# Fitting a minibinder to the helical face of UvsY

The surface covered by the binder was a largely helical face of UvsY, a protein from phages of the family Kyanoviridae. Aromatic and aliphatic side chains ran along it, with charged residues around the edges. A 93-residue minibinder lay against it through its first two helices and adjoining loops.

Target sequence: MWKEDCKIDQNDLDTENFKVTVIHEKYLNLWSQFKLMLSDAEVKKNRMYKHKFEYYSGKAPASVYQEKPFNYKVLKGDLNTYIWADDEFIRTKQKMDYLETCINYLENVLKQCSNRGFQIKNVIELRKYENY

Starting binder sequence: HKKFFKKLIEKLFDLLNAIMKAVLEKDLDRRSMEDSISILELIVEIFSSKDKEEVKKLLSEIKKLLKKIFPGNEPKEALKFLEEVYKEIIEEE

This is the structural model for those sequences.
Amino acid sequence: MWKEDCKIDQNDLDTENFKVTVIHEKYLNLWSQFKLMLSDAEVKKNRMYKHKFEYYSGKAPASVYQEKPFNYKVLKGDLNTYIWADDEFIRTKQKMDYLETCINYLENVLKQCSNRGFQIKNVIELRKYENY
Amino acid sequence: HKKFFKKLIEKLFDLLNAIMKAVLEKDLDRRSMEDSISILELIVEIFSSKDKEEVKKLLSEIKKLLKKIFPGNEPKEALKFLEEVYKEIIEEE
Repeated sequence: MWKEDCKIDQNDLDTENFKVTVIHEKYLNLWSQFKLMLSDAEVKKNRMYKHKFEYYSGKAPASVYQEKPFNYKVLKGDLNTYIWADDEFIRTKQKMDYLETCINYLENVLKQCSNRGFQIKNVIELRKYENY
Repeated sequence: HKKFFKKLIEKLFDLLNAIMKAVLEKDLDRRSMEDSISILELIVEIFSSKDKEEVKKLLSEIKKLLKKIFPGNEPKEALKFLEEVYKEIIEEE
């Protein structure tokens, strides 16, 4: 991102510092929003697991089986094999994994923002020294 | 310049939020989810850009990816924010 060939504009340090400050704040807010979305996705996954556990063990309401029949008797030790292969559960897990990937990327971006802030401070300190 | 940059940043983050909502609401395959992460990367690259023509190219790439991810069903909120970002760039010229 900011690794591209000395992108700090030494002739406009005020603008560079302003950009880093605004961008850092926005990324931190976005990161916080994604963390909350991930927490909600985890709750949804846990509720989905309970629903699928009931369904594959034959304990769901009769109306559920009328809409999606399932007549196979699954041994208790095999239930996770069915649940983890369930298409709806897979999609729920994939959405949670997507959020985790976005959060990890944002954490790397936040680290880069902090490093650029230090680089700009170093340039500012050198400019003060050169002017005196 | 700071007012323009602040407006641009706000609209780009609004665009990100709209895209994220659409991805989470829809049943997308793995490739489409990866393409949406590419949009996040492109928006981050826009913040590093100092060239308005590069920004226009990056926005065009974002629009192409949105159409690829949501063929015939692009999220209206995301398209709205994308058009607002285009307007802000043109008005700054």

The binder's helix 1 stretched from target F18 past K26, Y27 and L30 to F34 and Y98. A loop passed target R91 and K95, and helix 2 returned over target Y98, T101 and Y105 toward Y27.

Every structure and outcome here was computed, and nothing was measured. Each round made substitutions in the binder and compared the result with the parent, the best design up to that point.

## Round 1: F13Y+I37D

The F13Y+I37D form was predicted to grip the target far less tightly. Binder F13 had rested on target K26, Y27 and L30, and I37 on target Y98 and T101. The variant had no reliable pose. Burying a carboxylate in place of isoleucine was a plausible cost, though the added hydroxyl at 13 may also have mattered.

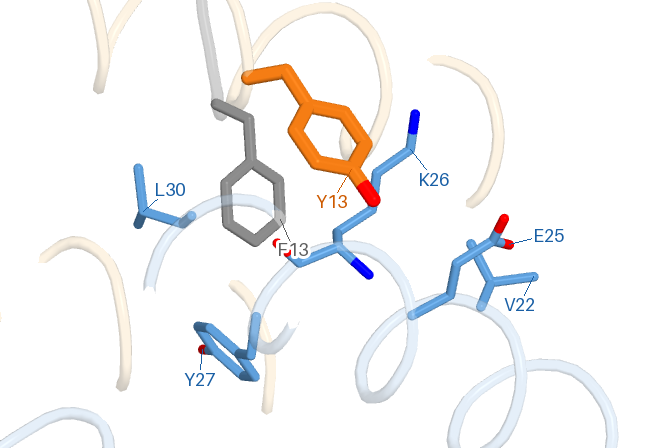
F13Y laid onto the parent's pose near target K26, Y27 and L30, with the old side chain gray, the new one orange and target residues blue. Dashes in these pictures mark polar contacts in a single prediction; the text follows the consensus of the predictions, so the two can differ.

## Round 2: D27K+I37V

Against the target, D27K+I37V made for a worse predicted binder. Loop residue D27 had formed salt bridges with target R91 and K95, which a lysine would be expected to repel. Valine offered target Y98 and T101 one carbon less than isoleucine. Without a dependable pose, both explanations remained inferences.

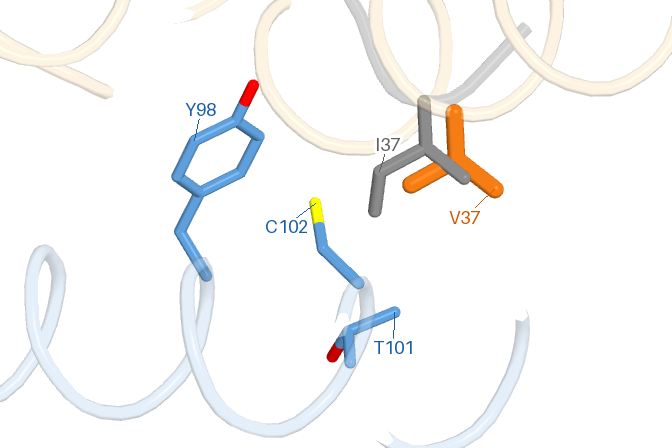
I37V beside target Y98, T101 and C102.

## Round 3: F5I+E10P

When the binder carried F5I+E10P, its computed affinity fell. Binder F5 had lain against target F18, K19 and I23, while E10 grazed target K26. Neither replacement kept a steady contact. Binder K6 took over from K2 on target F18, and I9 left target K26. Proline, which cannot donate a backbone hydrogen bond, may have disturbed helix 1.

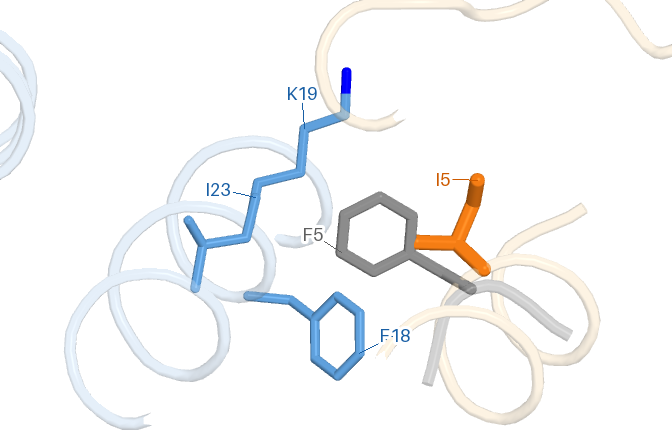
F5I beside target F18, K19 and I23.

## Round 4: I9R+L40M

The I9R+L40M form held the target less tightly in the prediction. Binder I9 had leaned on target V22 and K26, and L40 on target C102 and Y105. The model could not place the variant with confidence. Arginine would bring positive charge beside a target lysine, and flexible methionine might fit less snugly than leucine.

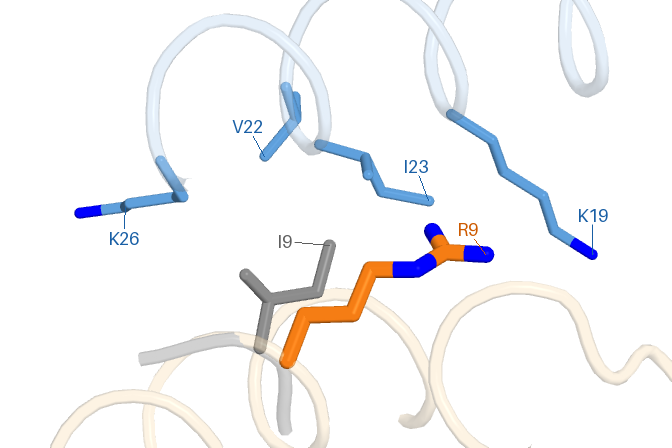
I9R laid onto the parent's pose near target K19, V22, I23 and K26.

## Round 5: E25Y+D27W

E25Y+D27W gave what was expected to be a worse binder. Binder E25 had only brushed target K95, but D27 had paired with target R91 and K95. No trustworthy pose emerged. Replacing both acids with aromatic rings probably deprived this basic patch of its charge partners.

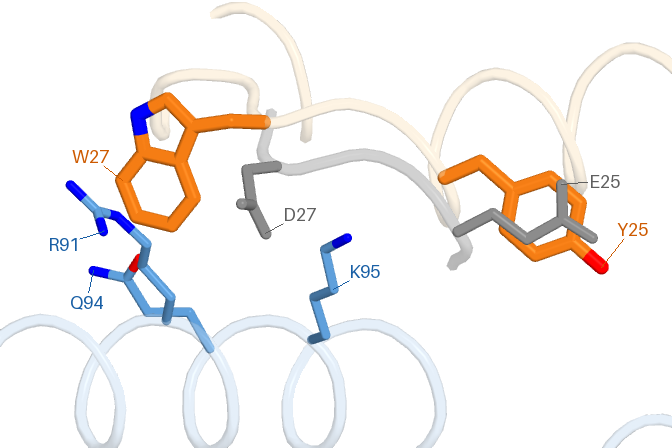
E25Y+D27W beside target R91, Q94 and K95.

## Round 6: N17H+S36P

With N17H+S36P, modelled affinity dropped sharply. Binder N17 had skimmed target L30 and Q33, whereas S36 both touched and hydrogen-bonded to target Y98. The variant's placement was uncertain. Proline removed the serine hydroxyl and could have bent helix 2, making it the likelier cause, although histidine was not tested alone.

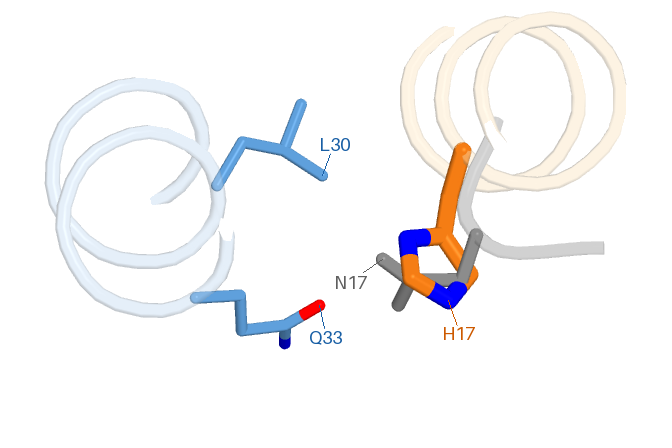
N17H beside target L30 and Q33.

## Round 7: F5M+F47W

The F5M+F47W form had a looser predicted grip. Binder M5 retained target K19 but not F18 or I23, and W47 met target I23 and Y27 as phenylalanine had. Binder K6 reached target F18, while I9 lost target K26. The larger indole found no new partner, but the contacts did not show which substitution was responsible.

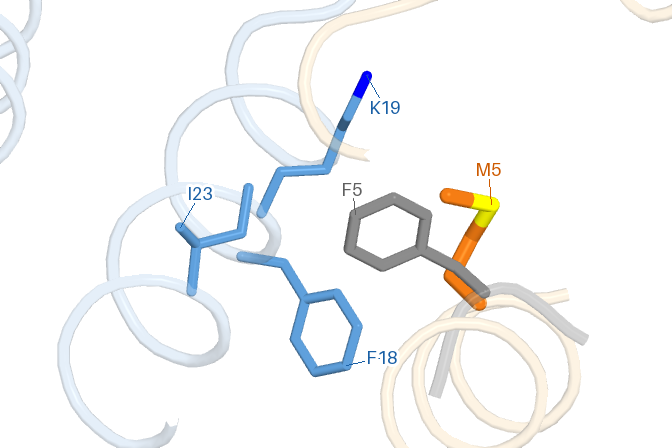
F5M beside target F18, K19 and I23.

## Round 8: F13N+E45I

F13N+E45I made for an essentially unchanged binder in the model. Binder N13 only grazed target K26 and L30, giving up the ring's contact with target Y27. Position 45 had no steady contact before or after. Binder F5 shifted from target F18 to V22, and K6 met F18. The ring at 13 thus seemed dispensable, at least in this pairing.

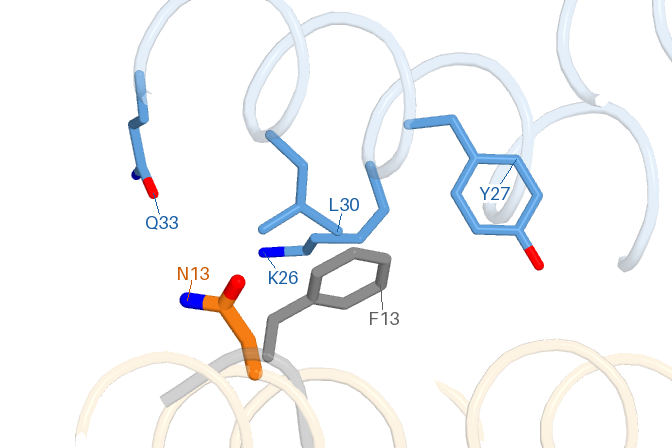
F13N beside target K26, Y27, L30 and Q33.

## Round 9: M20L+E41Y

With M20L+E41Y in place, predicted affinity held about steady. Binder L20 kept target F34 but lost Y98, and Y41 lay on target Y105 as glutamate had. Binder K2 gained a salt bridge to target D14, K6 touched target F18, and I9 exchanged target K26 for I23. Gains and losses may have cancelled.

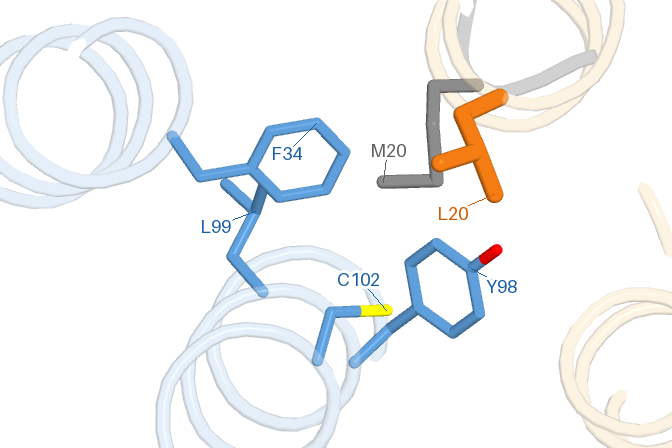
M20L beside target F34, Y98, L99 and C102.

## Round 10: E10T+E25D

The E10T+E25D form was computed to grip about as tightly as the parent. Positions 10 and 25 still just brushed target K26 and K95, respectively, consistent with peripheral roles. Target R91 lost its salt bridge to binder D27 but gained a backbone hydrogen bond with binder L28, and binder K21 reached target M37.

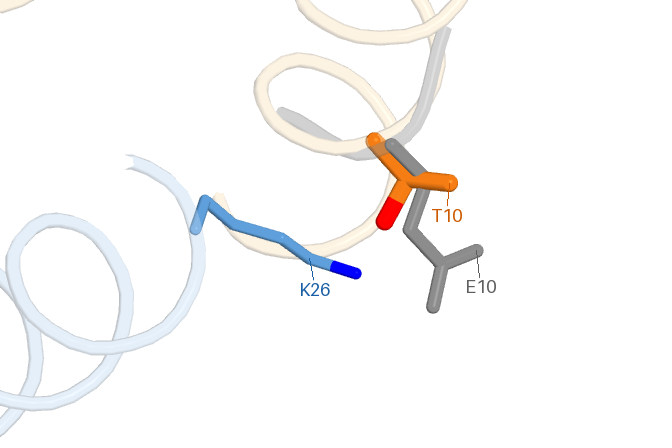
E10T beside target K26.

## Round 11: E10V+V44I

Against the target, E10V+V44I yielded a poorer predicted binder. Binder E10 had been marginal at target K26, while V44 nestled among target Y27, Y105 and V109. The variant had no well-defined pose. Both substitutions were modest in size, and the parent's contacts did not explain the decline.

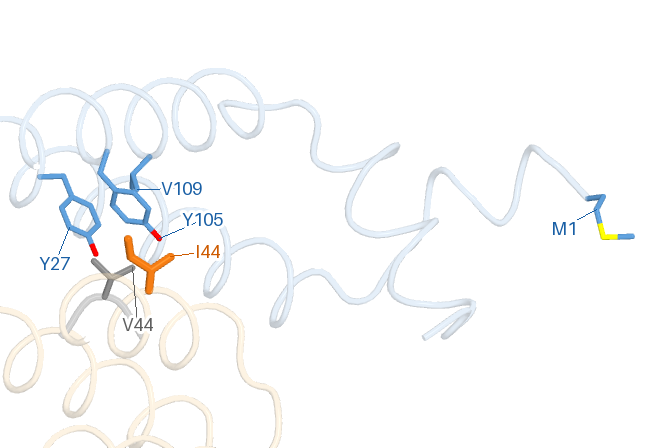
V44I beside target M1, Y27, Y105 and V109.

## Round 12: E10W+L28F

When the binder bore E10W+L28F, its expected affinity declined. Binder E10 had scarcely met target K26, and loop residue L28 had no lasting target contact. The new complex could not be modelled reliably, leaving it unclear why aromatic rings at these outlying positions did poorly.

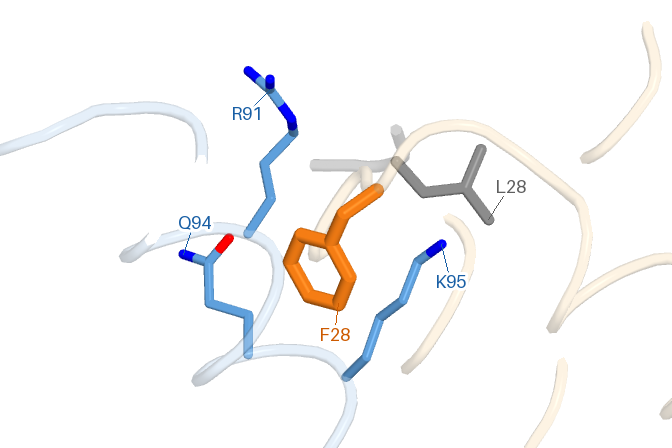
L28F beside target R91, Q94 and K95.

## Round 13: L16R+L24F

The L16R+L24F form was predicted to hold the target much more weakly. Binder L16 had grazed target L30, while L24 lay on target L99 and made a backbone hydrogen bond to target K95. No convincing pose was found. Arginine could have put charge in a greasy spot, and phenylalanine could have crowded the end of helix 1.

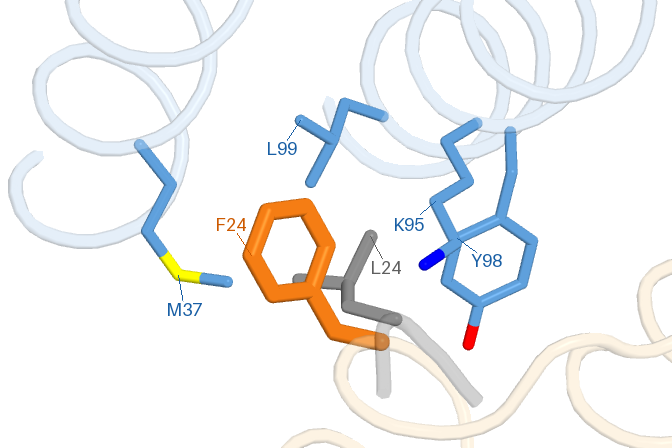
L24F beside target M37, K95, Y98 and L99.

## Round 14: F5L+E41K

F5L+E41K made for a far better predicted binder and became the parent. Binder L5 kept only target K19, and K41 rested on target Y105 as glutamate had. Elsewhere, binder K2 formed a salt bridge with target D14, F47 made a backbone hydrogen bond to target K19, and I9 moved from target K26 to I23.

The helices may have seated better, and lysine's long hydrocarbon stem suits a tyrosine ring. Yet similar shifts at K2 and I9 had brought no gain in round 9, so the contacts explained the improvement only in part, and neither substitution could take sole credit.

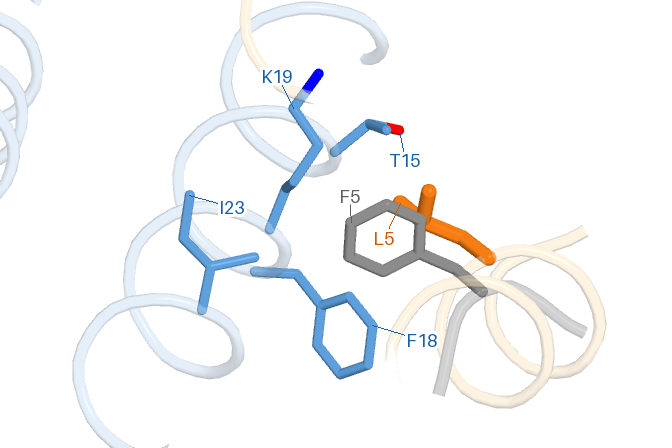
F5L beside target T15, F18, K19 and I23.

## Round 15: M20S+K41E

With M20S+K41E, computed affinity fell below that of the new parent. Binder S20 touched target F34 but no longer Y98, and E41 stayed on target Y105. The salt bridge from binder K2 to target D14 disappeared, as did the hydrogen bond from binder S36 to target Y98. Either a small polar residue among aromatic rings or the reversal at 41 could have been responsible.

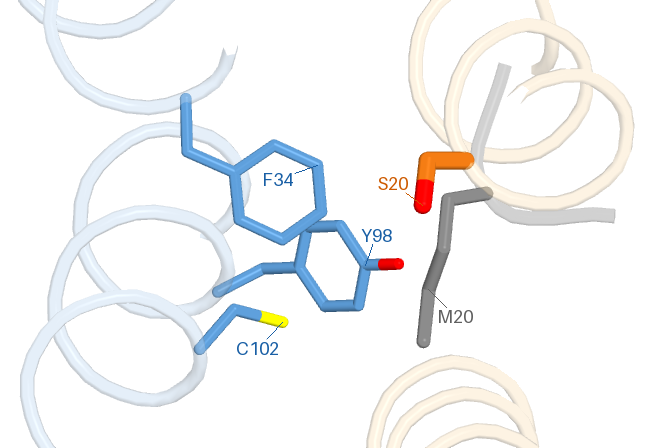
M20S beside target F34, Y98 and C102.

## Round 16: L5D+F13M

The L5D+F13M form gripped less tightly in the model. Binder D5 lost leucine's contact with target K19 despite its opposite charge, and K2 let go of target D14 and F18. Binder M13 kept target K26 and Y27 and added L30, while L40 gained target C102. The losses clustered at the start of helix 1, suggesting that aspartate suited it poorly.

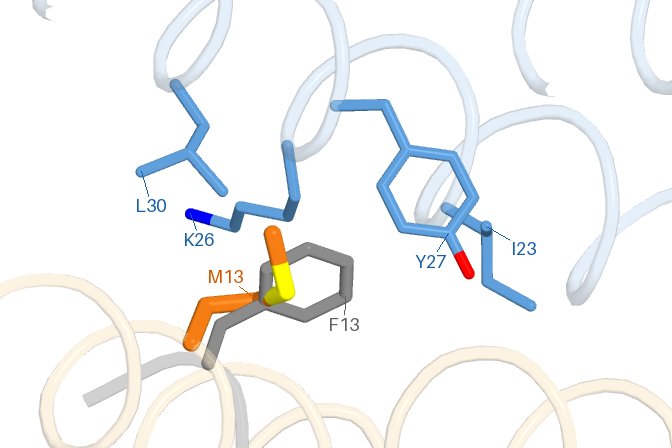
F13M beside target I23, K26, Y27 and L30.

## Round 17: L28M+M33Q

L28M+M33Q produced a better predicted binder and was carried forward. Binder M28 made no steady contact, losing the backbone hydrogen bond that L28 had made to target R91 in the parent. Binder Q33 kept target Y98 but released K95, and binder R30 reached target Q94. Glutamine may have suited this polar rim, although the contacts gave no clear reason for the gain.

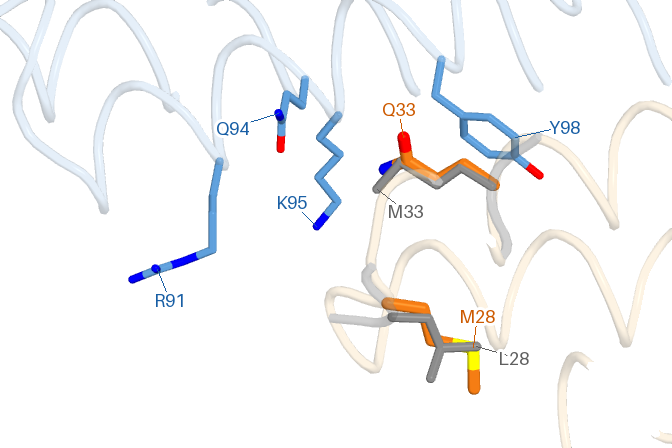
L28M+M33Q beside target R91, Q94, K95 and Y98.

## Round 18: E10D+F47L

When the binder carried E10D+F47L, its predicted affinity rose, and it became the next parent. Binder D10 formed a salt bridge with target K26, which glutamate had only grazed. Binder L47 moved from target I23 to Y27 and kept the backbone hydrogen bond to target K19. Binder I9 regained target K26, and K6 met target V22.

The new charge pair and repacking apparently outweighed several costs. Binder K6 approached the like charge of target K26, and binder D27, R30 and I37 lost their links to target K95, Q94 and C102, respectively.

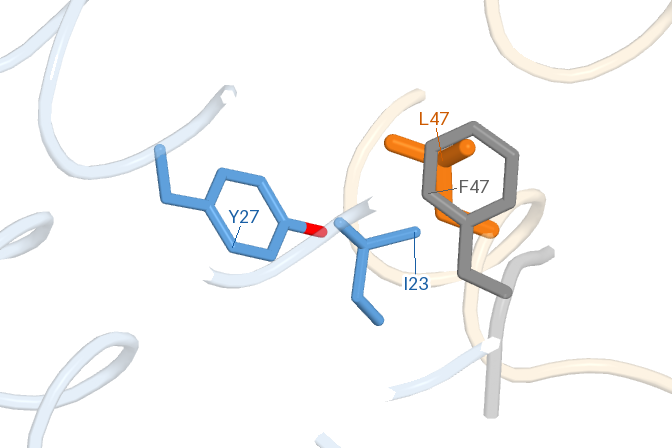
F47L beside target I23 and Y27.

## Round 19: N17L+V44F

The N17L+V44F form had about the same predicted grip as the parent and was not kept. Binder L17 settled onto target L30 and Q33, which asparagine had skimmed. Binder F44 traded target M1 and Y105 for W2 and Q112, kept Y27 and V109, and added a backbone hydrogen bond to Y27. Binder D27 regained target K95, but I9 lost target K26 and L24 lost target M37. The added bulk seemed to redistribute contacts without a net benefit.

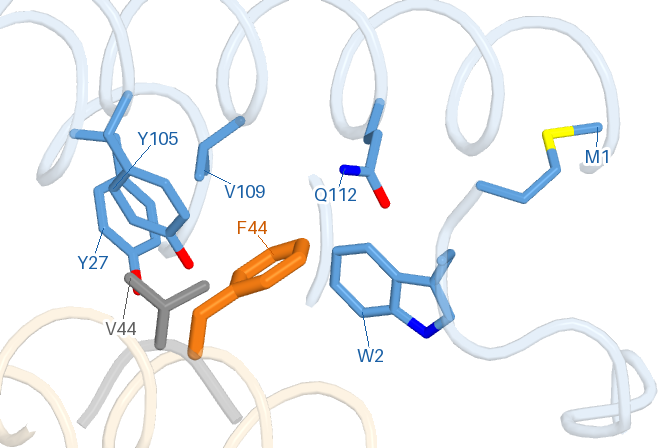
V44F beside target M1, W2, Y27, Y105, V109 and Q112.

## What the target wants from a binder

The best design came from round 18 and carried F5L+E10D+L28M+M33Q+E41K+F47L. It had a confidently modelled interface and was predicted to bind far better than the start.

Final binder sequence: HKKFLKKLIDKLFDLLNAIMKAVLEKDMDRRSQEDSISILKLIVEILSSKDKEEVKKLLSEIKKLLKKIFPGNEPKEALKFLEEVYKEIIEEE

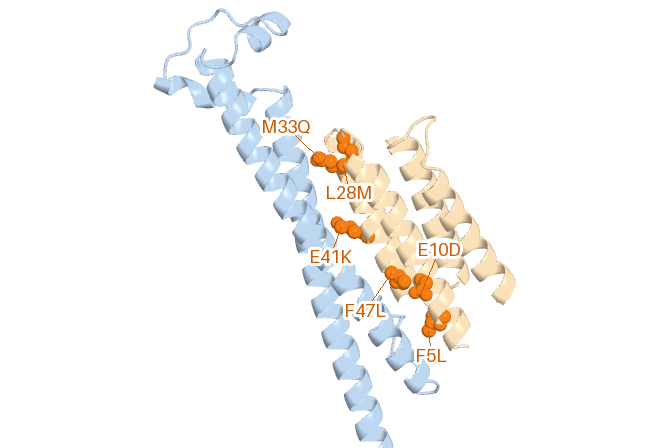
The whole final complex, with the target pale blue, the binder pale orange and side chains that differ from the start as orange spheres.

The predictions favored a nonpolar center. Target Y98 was its hub, surrounded by binder M20, V23, L24, M28, Q33, S36 and I37, with S36 supplying a hydrogen bond. Binder L40 and the stem of K41 covered target Y105, while F13, V44 and L47 gathered around target Y27, and I9 lay on target V22, I23 and K26. Medium-sized hydrophobic side chains suited most of these sites. The best design had leucine rather than phenylalanine at 5 and 47, and glutamine at 33 to hydrogen-bond with the backbone of target Q94. Positions 13 and 44 showed some latitude, accepting asparagine and phenylalanine in particular pairings.

Around the rim, the predictions favored complementary charges. Binder K2 faced target D14, and K50 faced target E16. Binder D10 met target K26, D27 met target R91, and E45 and E54 met target K3.

The models argued against proline within the contacting helices, loss of the acid at 27, and charged residues at hydrophobic positions 5, 9, 16 and 37. Extra aromatic bulk brought no predicted gain. Because substitutions always came in pairs, these preferences were inferences from combinations rather than verdicts on single residues.